# Mutating a minibinder against a DUF721 domain-containing protein

The target is a DUF721 domain-containing protein from Actinomycetota.

Target sequence: MNDDPIDLDTTMSHLLRRLKMDAPRDVASVFAAWDDVVGGDMARHIQPVRLDENVLYVEATDAAWATQFRFLESDVRRRLSDQTGTNIAHIQVRQKGR

Starting binder sequence: SLEEELERARDLIIYLVNNPNIPPEDETLRDIADFFRALVRASPELGRSSLAEAEKQVKKYPESEYLREVERIIREALQ

Modelled complex:
Amino acid sequence: MNDDPIDLDTTMSHLLRRLKMDAPRDVASVFAAWDDVVGGDMARHIQPVRLDENVLYVEATDAAWATQFRFLESDVRRRLSDQTGTNIAHIQVRQKGR
Amino acid sequence: SLEEELERARDLIIYLVNNPNIPPEDETLRDIADFFRALVRASPELGRSSLAEAEKQVKKYPESEYLREVERIIREALQ
């Protein structure tokens, strides 16, 4: 058994699998832009959880925020795509715990 | 190359510190700890900047147990 420390590339591969991330640069760009695009109040109640196959999955703390976001989805998607250069085909919102 | 590896690490750091709702599960936090320990070995400077950013995010989202754990992990890796 080798006790050598895990190298950086191996640790990143483990995390990418754990988090189900395919394109970390695109994901990082989208997550960093989220607060600015949706505004501070909405950001406290709706947060992105993963970007998978060009679908951004977000969670809302309650049904009212989820409903409000569905009205804004296409605007938010366009602004995120424009600001980050990332192709986002759809944002799927779900209520936390459902 | 090391430079390309650090660029990918920078992107992952941004994801980890800007997502306050990641569940603080033991396996996830263990993998994050392995990552930051390796990161600090490769670039102490990036480790220190990561801690500064994590501190900002903990203040912004004080309710996030996950972010508090991430800050602790980075701080321990830098010791």
């Amino acid at each position: 058994m080798n006790d050598d420390p895990i190298d950086l590339d191996t640790t990143m591969s483990h995390l990418l699998r754990r988090l189900k991330m395919d394109a970390p640069r695109d994901v990082a760009s989208v997550f960093a832009a989220w607060d600015d695009v949706v505004g501070g109040d909405m950001a406290r109640h709706i947060q992105p959880v993963r970007l998978d196959e060009n679908v951004l999955y977000v969670e809302a703390t309650d049904a009212a925020w989820a409903t409000q976001f569905r009205f804004l989805e296409s605007d938010v998607r366009r602004r995120l795509s424009d600001q980050t250069g990332t192709n986002i085909a759809h944002i799927q919102v779900r209520q936390k715990g459902r | 190359s090391l430079e390309e590896e650090l660029e990918r690490a920078r992107d992952l750091i941004i994801y980890l510190v800007n997502n306050p709702n990641i569940p603080p599960e033991d396996e996830t936090l263990r993998d994050i700890a392995d990552f930051f320990r390796a990161l600090v070995r490769a670039s102490p400077e990036l480790g220190r900047s990561s801690l500064a950013e994590a501190e900002k995010q903990v203040k912004k989202y004080p309710e996030s147990e996950y972010l508090r754990e991430v800050e602790r992990i980075i701080r321990e890796a830098l010791q």

All structures and binding effects described here are computed predictions, not experimental measurements.

## Trial 1: E5R

E5R is predicted to bind about as well as the starting design, which remains the baseline. In the binder's first helix, E5 lies against target L8 and D9 and hydrogen-bonds to the D9 backbone, at the cost of bringing like charges together. Arginine removes that repulsion but keeps only the packing against D9, so gain and loss may cancel.

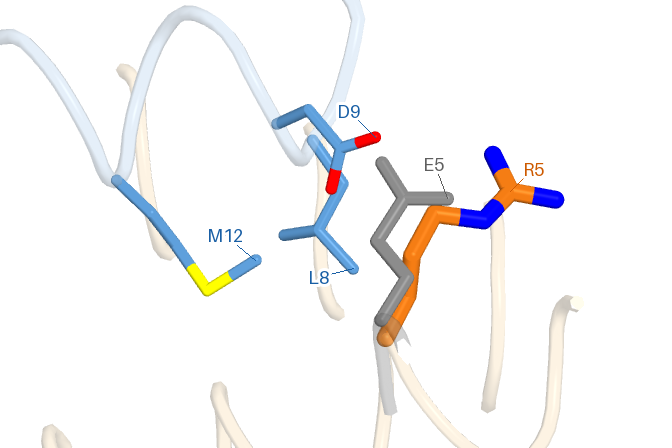
E5R beside target L8, D9 and M12, with the old side chain in gray, the new one in orange and target residues in blue. Dashes in these pictures mark polar contacts in a single prediction; the text goes by what most predictions agree on, which may be fewer bonds.

## Trial 2: E27Q

E27Q is predicted to be harmless, and the baseline stays as it is. The salt bridge from this second-helix position to target R18 becomes a hydrogen bond, while binder Y15 loses its hydrogen bond to the target V49 backbone. A neutral polar partner for the arginine appears sufficient here.

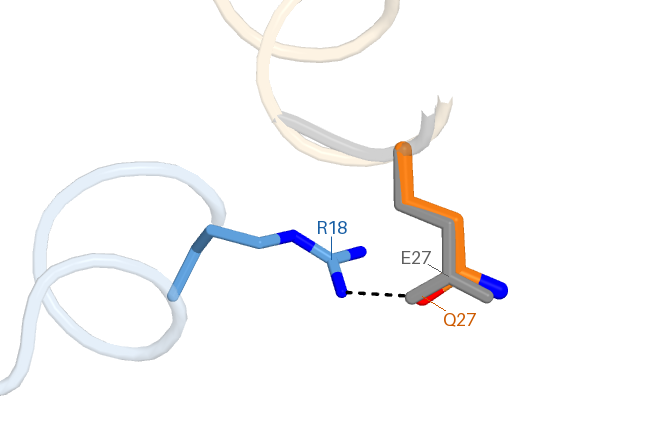
E27Q next to target R18, with the old binder superimposed on the new pose.

## Trial 3: I14V

With I14V, predicted binding is essentially unchanged, so the baseline keeps isoleucine. Both branched side chains reach target A28 from the first helix. Elsewhere, binder Y15 gains contact with target A28 and binder P20 loses contact with target Q47. A slightly smaller hydrophobic residue seems to serve equally well.

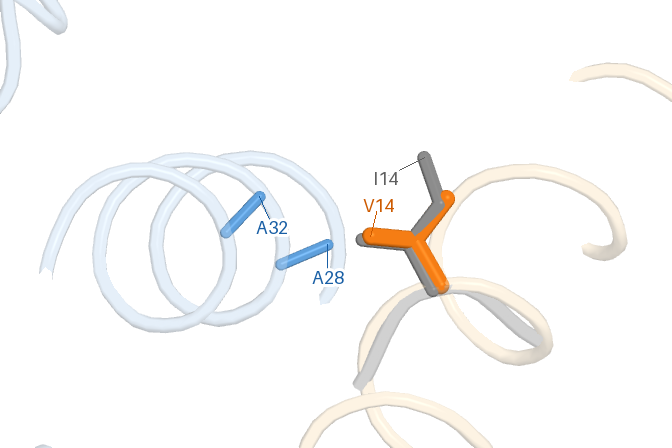
I14V with target A28 and A32.

## Trial 4: F35D and L39R

The variant carrying F35D and L39R is predicted to bind far worse and is dropped. In the baseline's second helix, F35 rests on target L8, M12 and L15, while L39 only grazes L8. The variant cannot be placed reliably, so its contacts are unknown. Replacing an aromatic ring with a carboxylate on a hydrophobic patch is a likely cost, but the arginine could also contribute.

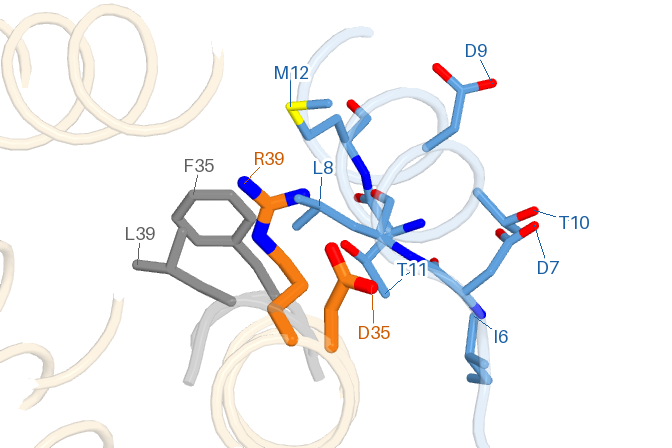
F35D and L39R superimposed on the earlier design's pose, near target residues including L8, T11 and M12.

## Trial 5: I14K and L16Y

Together, I14K and L16Y are predicted to be very harmful, and neither is kept. Binder I14 normally meets target A28, and binder L16 sits at the edge of target L15 and L19. No dependable bound arrangement emerges for the variant. Lysine may put charge on a nonpolar surface, or tyrosine may be too bulky for the space leucine fills.

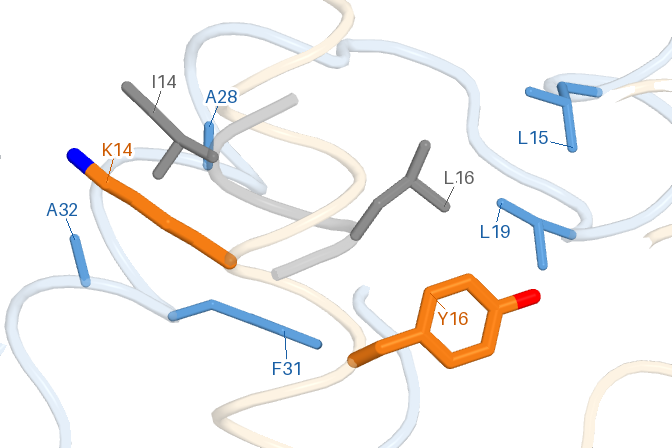
I14K and L16Y overlaid on the earlier pose, with target L15, L19, A28, F31 and A32.

## Trial 6: I14Y and L16N

I14Y with L16N is also predicted to bind far worse, leaving the baseline in place. The same contacts with target A28, L15 and L19 are at stake, and the new pose is again uncertain. Tyrosine may crowd position 14, and asparagine is both polar and a poor helix former. Since both pairs remove binder L16, the damage cannot be pinned on position 14.

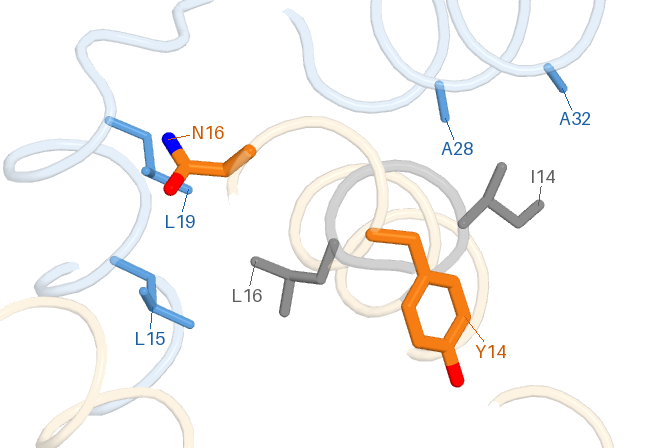
I14Y and L16N overlaid on the earlier pose, with target L15, L19, A28 and A32.

## Trial 7: E7D

E7D makes no appreciable difference to predicted binding and is not adopted. Either acid only brushes target R25 from the first helix, so shortening the side chain probably gives up little.

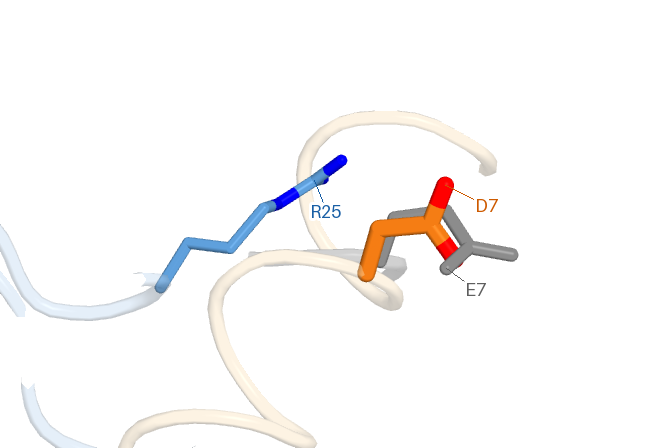
E7D near target R25.

## Trial 8: D11N

D11N is predicted to be harmless, though the baseline retains aspartate. Binder D11 forms a salt bridge with target R25. Asparagine loses that pairing but still lies against R25 and also touches target A28, which suggests that the charge itself is dispensable.

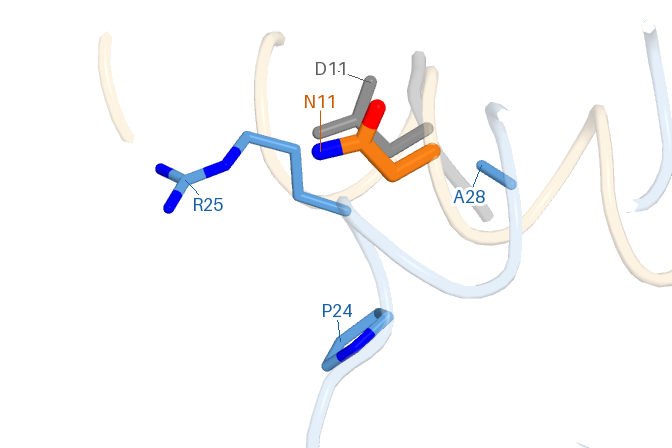
D11N with target P24, R25 and A28.

## Trial 9: D11G and I32Q

Combining D11G with I32Q is predicted to be harmful, so both are set aside. In the baseline, D11 meets target R25, and I32 in the second helix meets target L15. The variant's placement is too uncertain to read contacts from. Glycine could loosen the first helix, and glutamine could weaken hydrophobic packing, but this trial cannot separate the two.

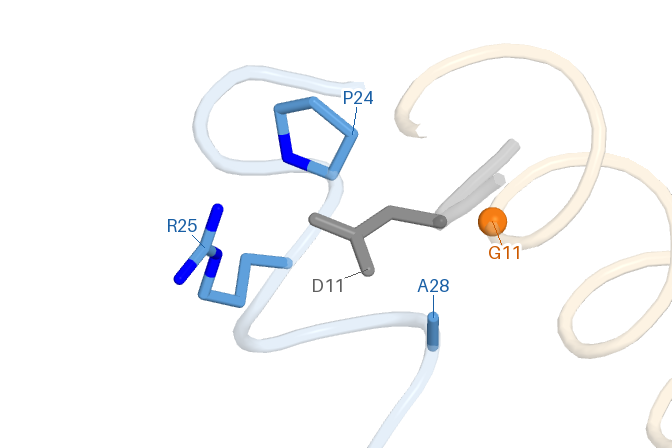
D11G superimposed on the earlier pose, beside target P24, R25 and A28.

## Trial 10: Y61F

Y61F is predicted to bind better and becomes the new baseline. Binder Y61, in a loop, hydrogen-bonds to target D35, whereas phenylalanine lacks the hydroxyl and settles against target Q47. A hydrogen bond to an acid must compete with water, so the ring's new packing may be worth more than the bond it replaces.

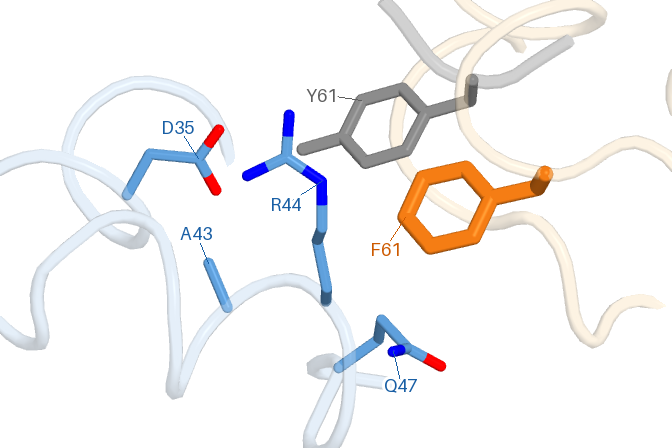
Y61F among target D35, A43, R44 and Q47.

## Trial 11: E5M and I32M

Adding E5M and I32M to the Y61F baseline is predicted to be harmful, and the pair is discarded. Binder M5 still touches target L8 and D9, shedding both the charge repulsion and the backbone hydrogen bond. Binder M32 keeps the contact with target L15, and binder L12 gains one with target M21. These contacts do not clearly explain the loss, although flexible methionines may be costly to order.

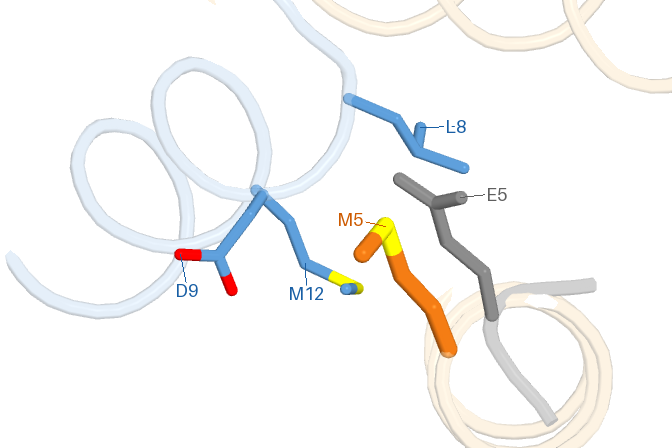
E5M with target L8, D9 and M12.

## Trial 12: N21K

N21K is predicted to bind worse, so asparagine stays. In the loop after the binder's first helix, N21 hydrogen-bonds to target Q47 and K96. Lysine touches Q47 without those bonds and brings a positive charge close to K96, while binder N19 loses its hydrogen bond to the target V49 backbone. Both the lost bonds and the repulsion may contribute.

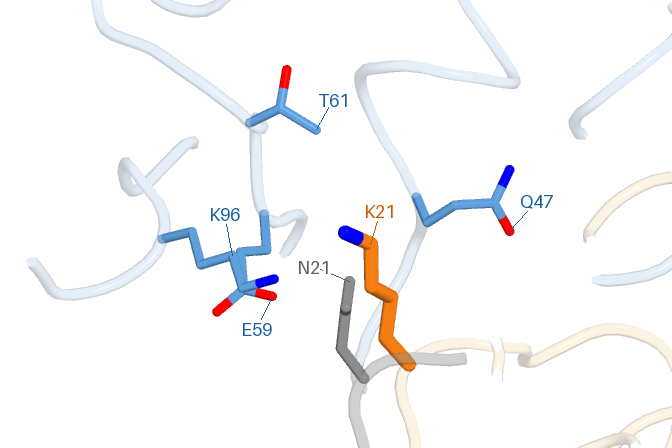
N21K beside target Q47, E59, T61 and K96.

## Trial 13: E5M and N21K

Paired, E5M and N21K are predicted to be harmful and are not carried forward. Binder M5 trades the backbone hydrogen bond to target D9 for packing that extends to target M12. Binder K21 now forms a salt bridge with target E59 but still lacks asparagine's hydrogen bonds. Because N21K is unfavorable alone, it may account for this result too, with the lost bonds a more consistent explanation than repulsion.

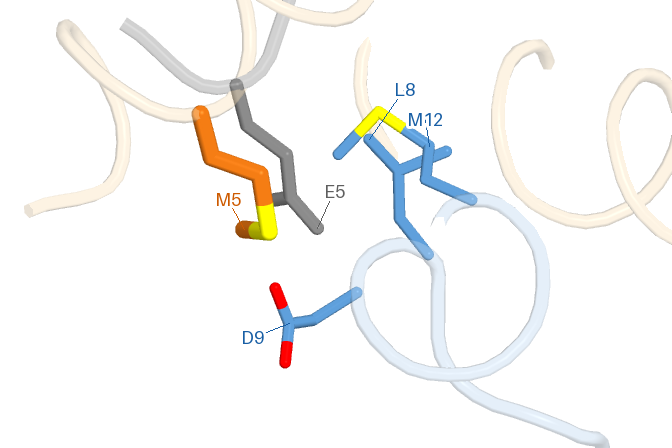
E5M against target L8, D9 and M12.

## Trial 14: A38H

The A38H variant is predicted to bind worse, and the baseline keeps alanine. From the second helix, A38 touches target L8. Histidine also reaches target D7 and T11, and binder D31 gains a hydrogen bond to target H14. The added contacts do not account for the decline; perhaps a larger, polar ring fits poorly where a methyl group sat.

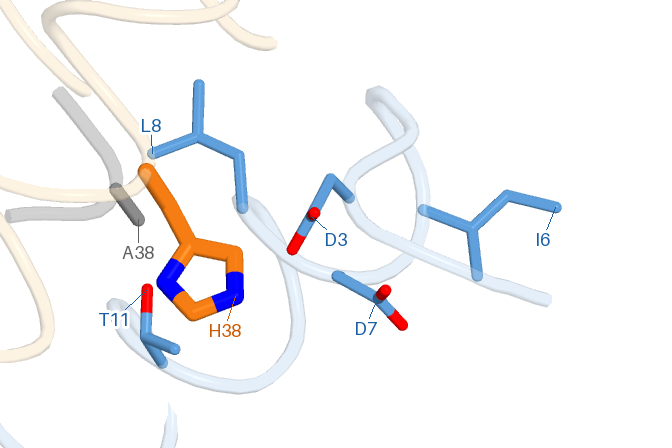
A38H with target D3, I6, D7, L8 and T11.

## Trial 15: T28V and F61R

T28V together with F61R is predicted to be harmful, and neither is retained. Valine preserves threonine's contact with target R18 from the second helix. Binder R61, however, only skims target Q47 and E59, where phenylalanine lay against Q47. That lost packing is the more visible suspect, though neither mutation is tested alone.

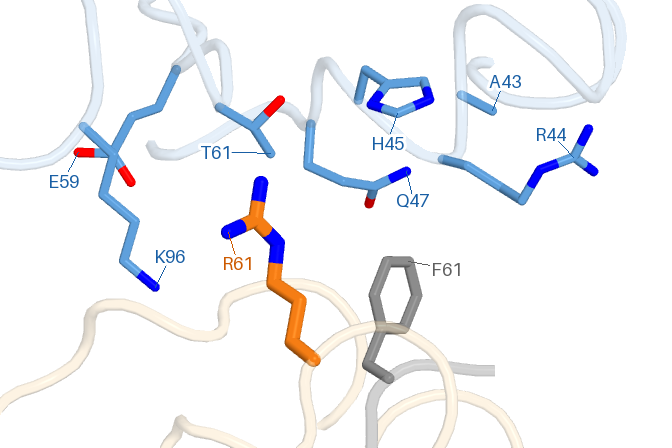
F61R near target residues including R44, Q47 and E59.

## Trial 16: N18R and Q57R

With N18R and Q57R, the design is predicted to bind far better, and both join Y61F in the baseline. Previously, binder N18 in the first helix hardly reached target F31, and Q57 in the third had no stable target contact. Now both arginines form salt bridges with target D35. Binder R18 also hydrogen-bonds to the target F31 backbone, and binder R57 to target Q47.

Nearby, binder I14 gains contact with target F31, and binder N21 hydrogen-bonds to the backbone of target Q47 and P48, although binder L12 and I32 lose contact with target L15. Long, positive side chains appear to bridge a gap that the amides could not, but the credit belongs to the pair.

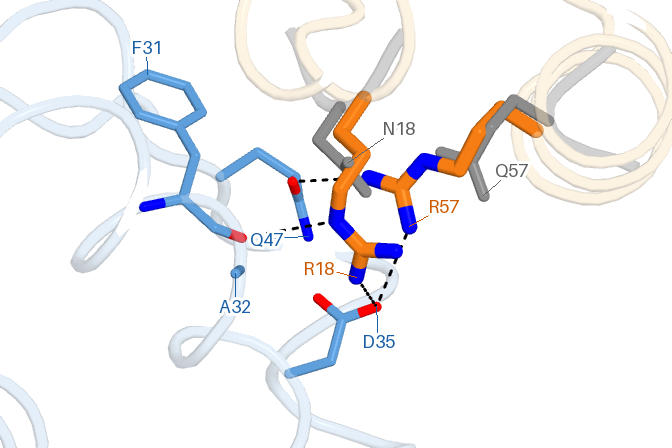
N18R and Q57R with target F31, A32, D35 and Q47.

## Trial 17: E5N and D34W

E5N plus D34W is predicted to bind about as well as the new baseline, which stands. Binder N5 keeps contact with target M12 but gives up both packing and repulsion at target D9. In the second helix, W34 extends aspartate's contact with target I6 to T11, and binder I32 regains target L15. The effects may be individually small or may offset each other.

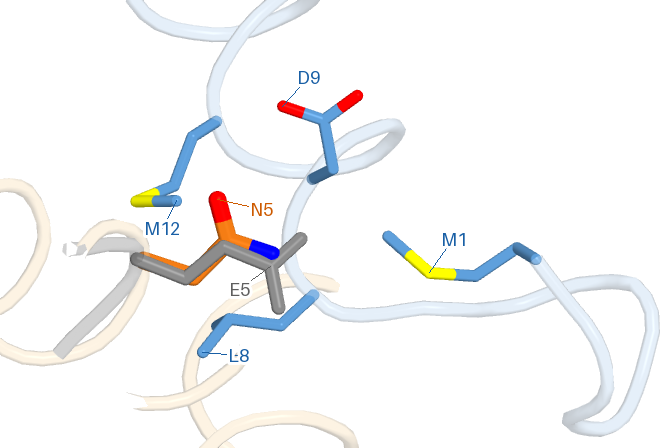
E5N near target M1, L8, D9 and M12.

## Trial 18: A9V and N21P

A9V combined with N21P is predicted to be very harmful and is dropped. In the first helix, V9 sits more fully against target M12 than alanine did. Binder P21 still touches target V49, but proline has no hydrogen-bond donor, and the bonds to the target Q47 and P48 backbone disappear.

Binder L16 and I32 gain contact with target L15 as binder D31 loses it, while binder R8 loses its salt bridge to target D9 and binder I14 leaves target F31. A disrupted loop is a plausible cause, though valine may share the blame.

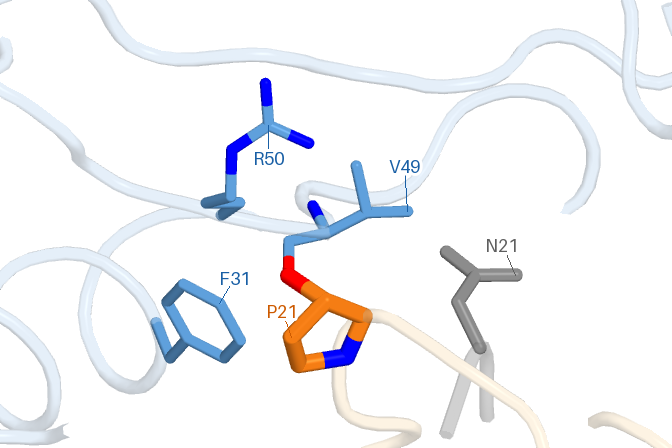
N21P with target F31, V49 and R50, the old binder superimposed on the new pose.

## Trial 19: L6Y

L6Y is predicted to be harmless but no improvement, so it is not kept. Tyrosine turns a glancing first-helix contact with target L8 into a fuller one, and binder E7 gains a salt bridge with target R25. These additions may be too peripheral to matter.

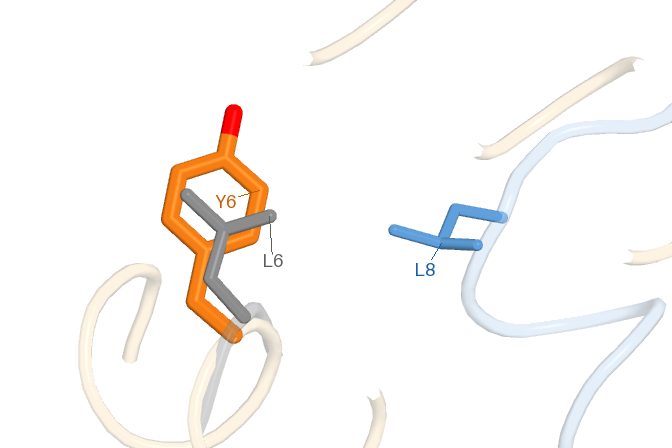
L6Y beside target L8.

## The final design: N18R, Q57R and Y61F

The best design carries N18R, Q57R and Y61F. It is predicted to bind far better than the start, and its interface is modelled with confidence.

Final binder sequence: SLEEELERARDLIIYLVRNPNIPPEDETLRDIADFFRALVRASPELGRSSLAEAEKRVKKFPESEYLREVERIIREALQ

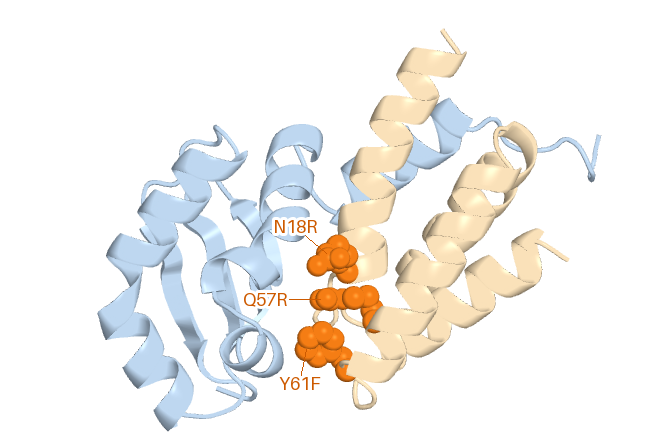
The whole final complex, with the target in pale blue, the binder in pale orange and the side chains changed by N18R, Q57R and Y61F as orange spheres.

## What this target wants from a binder

The predictions favor a hydrophobic center. Binder F35, L12 and A38 together cover the target patch of L8, M12 and L15. Binder Y15 lies against target L19, M21, V27 and F31, and a modest branched residue at binder position 14 meets target A28.

Beside that center, they favor engaging target D35 and Q47, with arginines at binder positions 18 and 57 joining K60 around the acid, and phenylalanine at 61 against the glutamine. Asparagine at binder position 21 suits the neighboring target strand, apparently through its hydrogen bonds. Binder positions 11 and 27, facing target R25 and R18, each accept an acid or its amide, and positions 5, 6 and 7 tolerate some variation.

The predictions disfavor lysine at binder position 21 and histidine at 38. On the evidence of paired mutations only, they also argue against proline at 21, glycine at 11, arginine at 61, and charged or polar replacements for binder I14, L16, I32, F35 and L39. Extra contacts alone do not ensure better predicted binding; the side chain's size and chemistry must suit the surface it meets.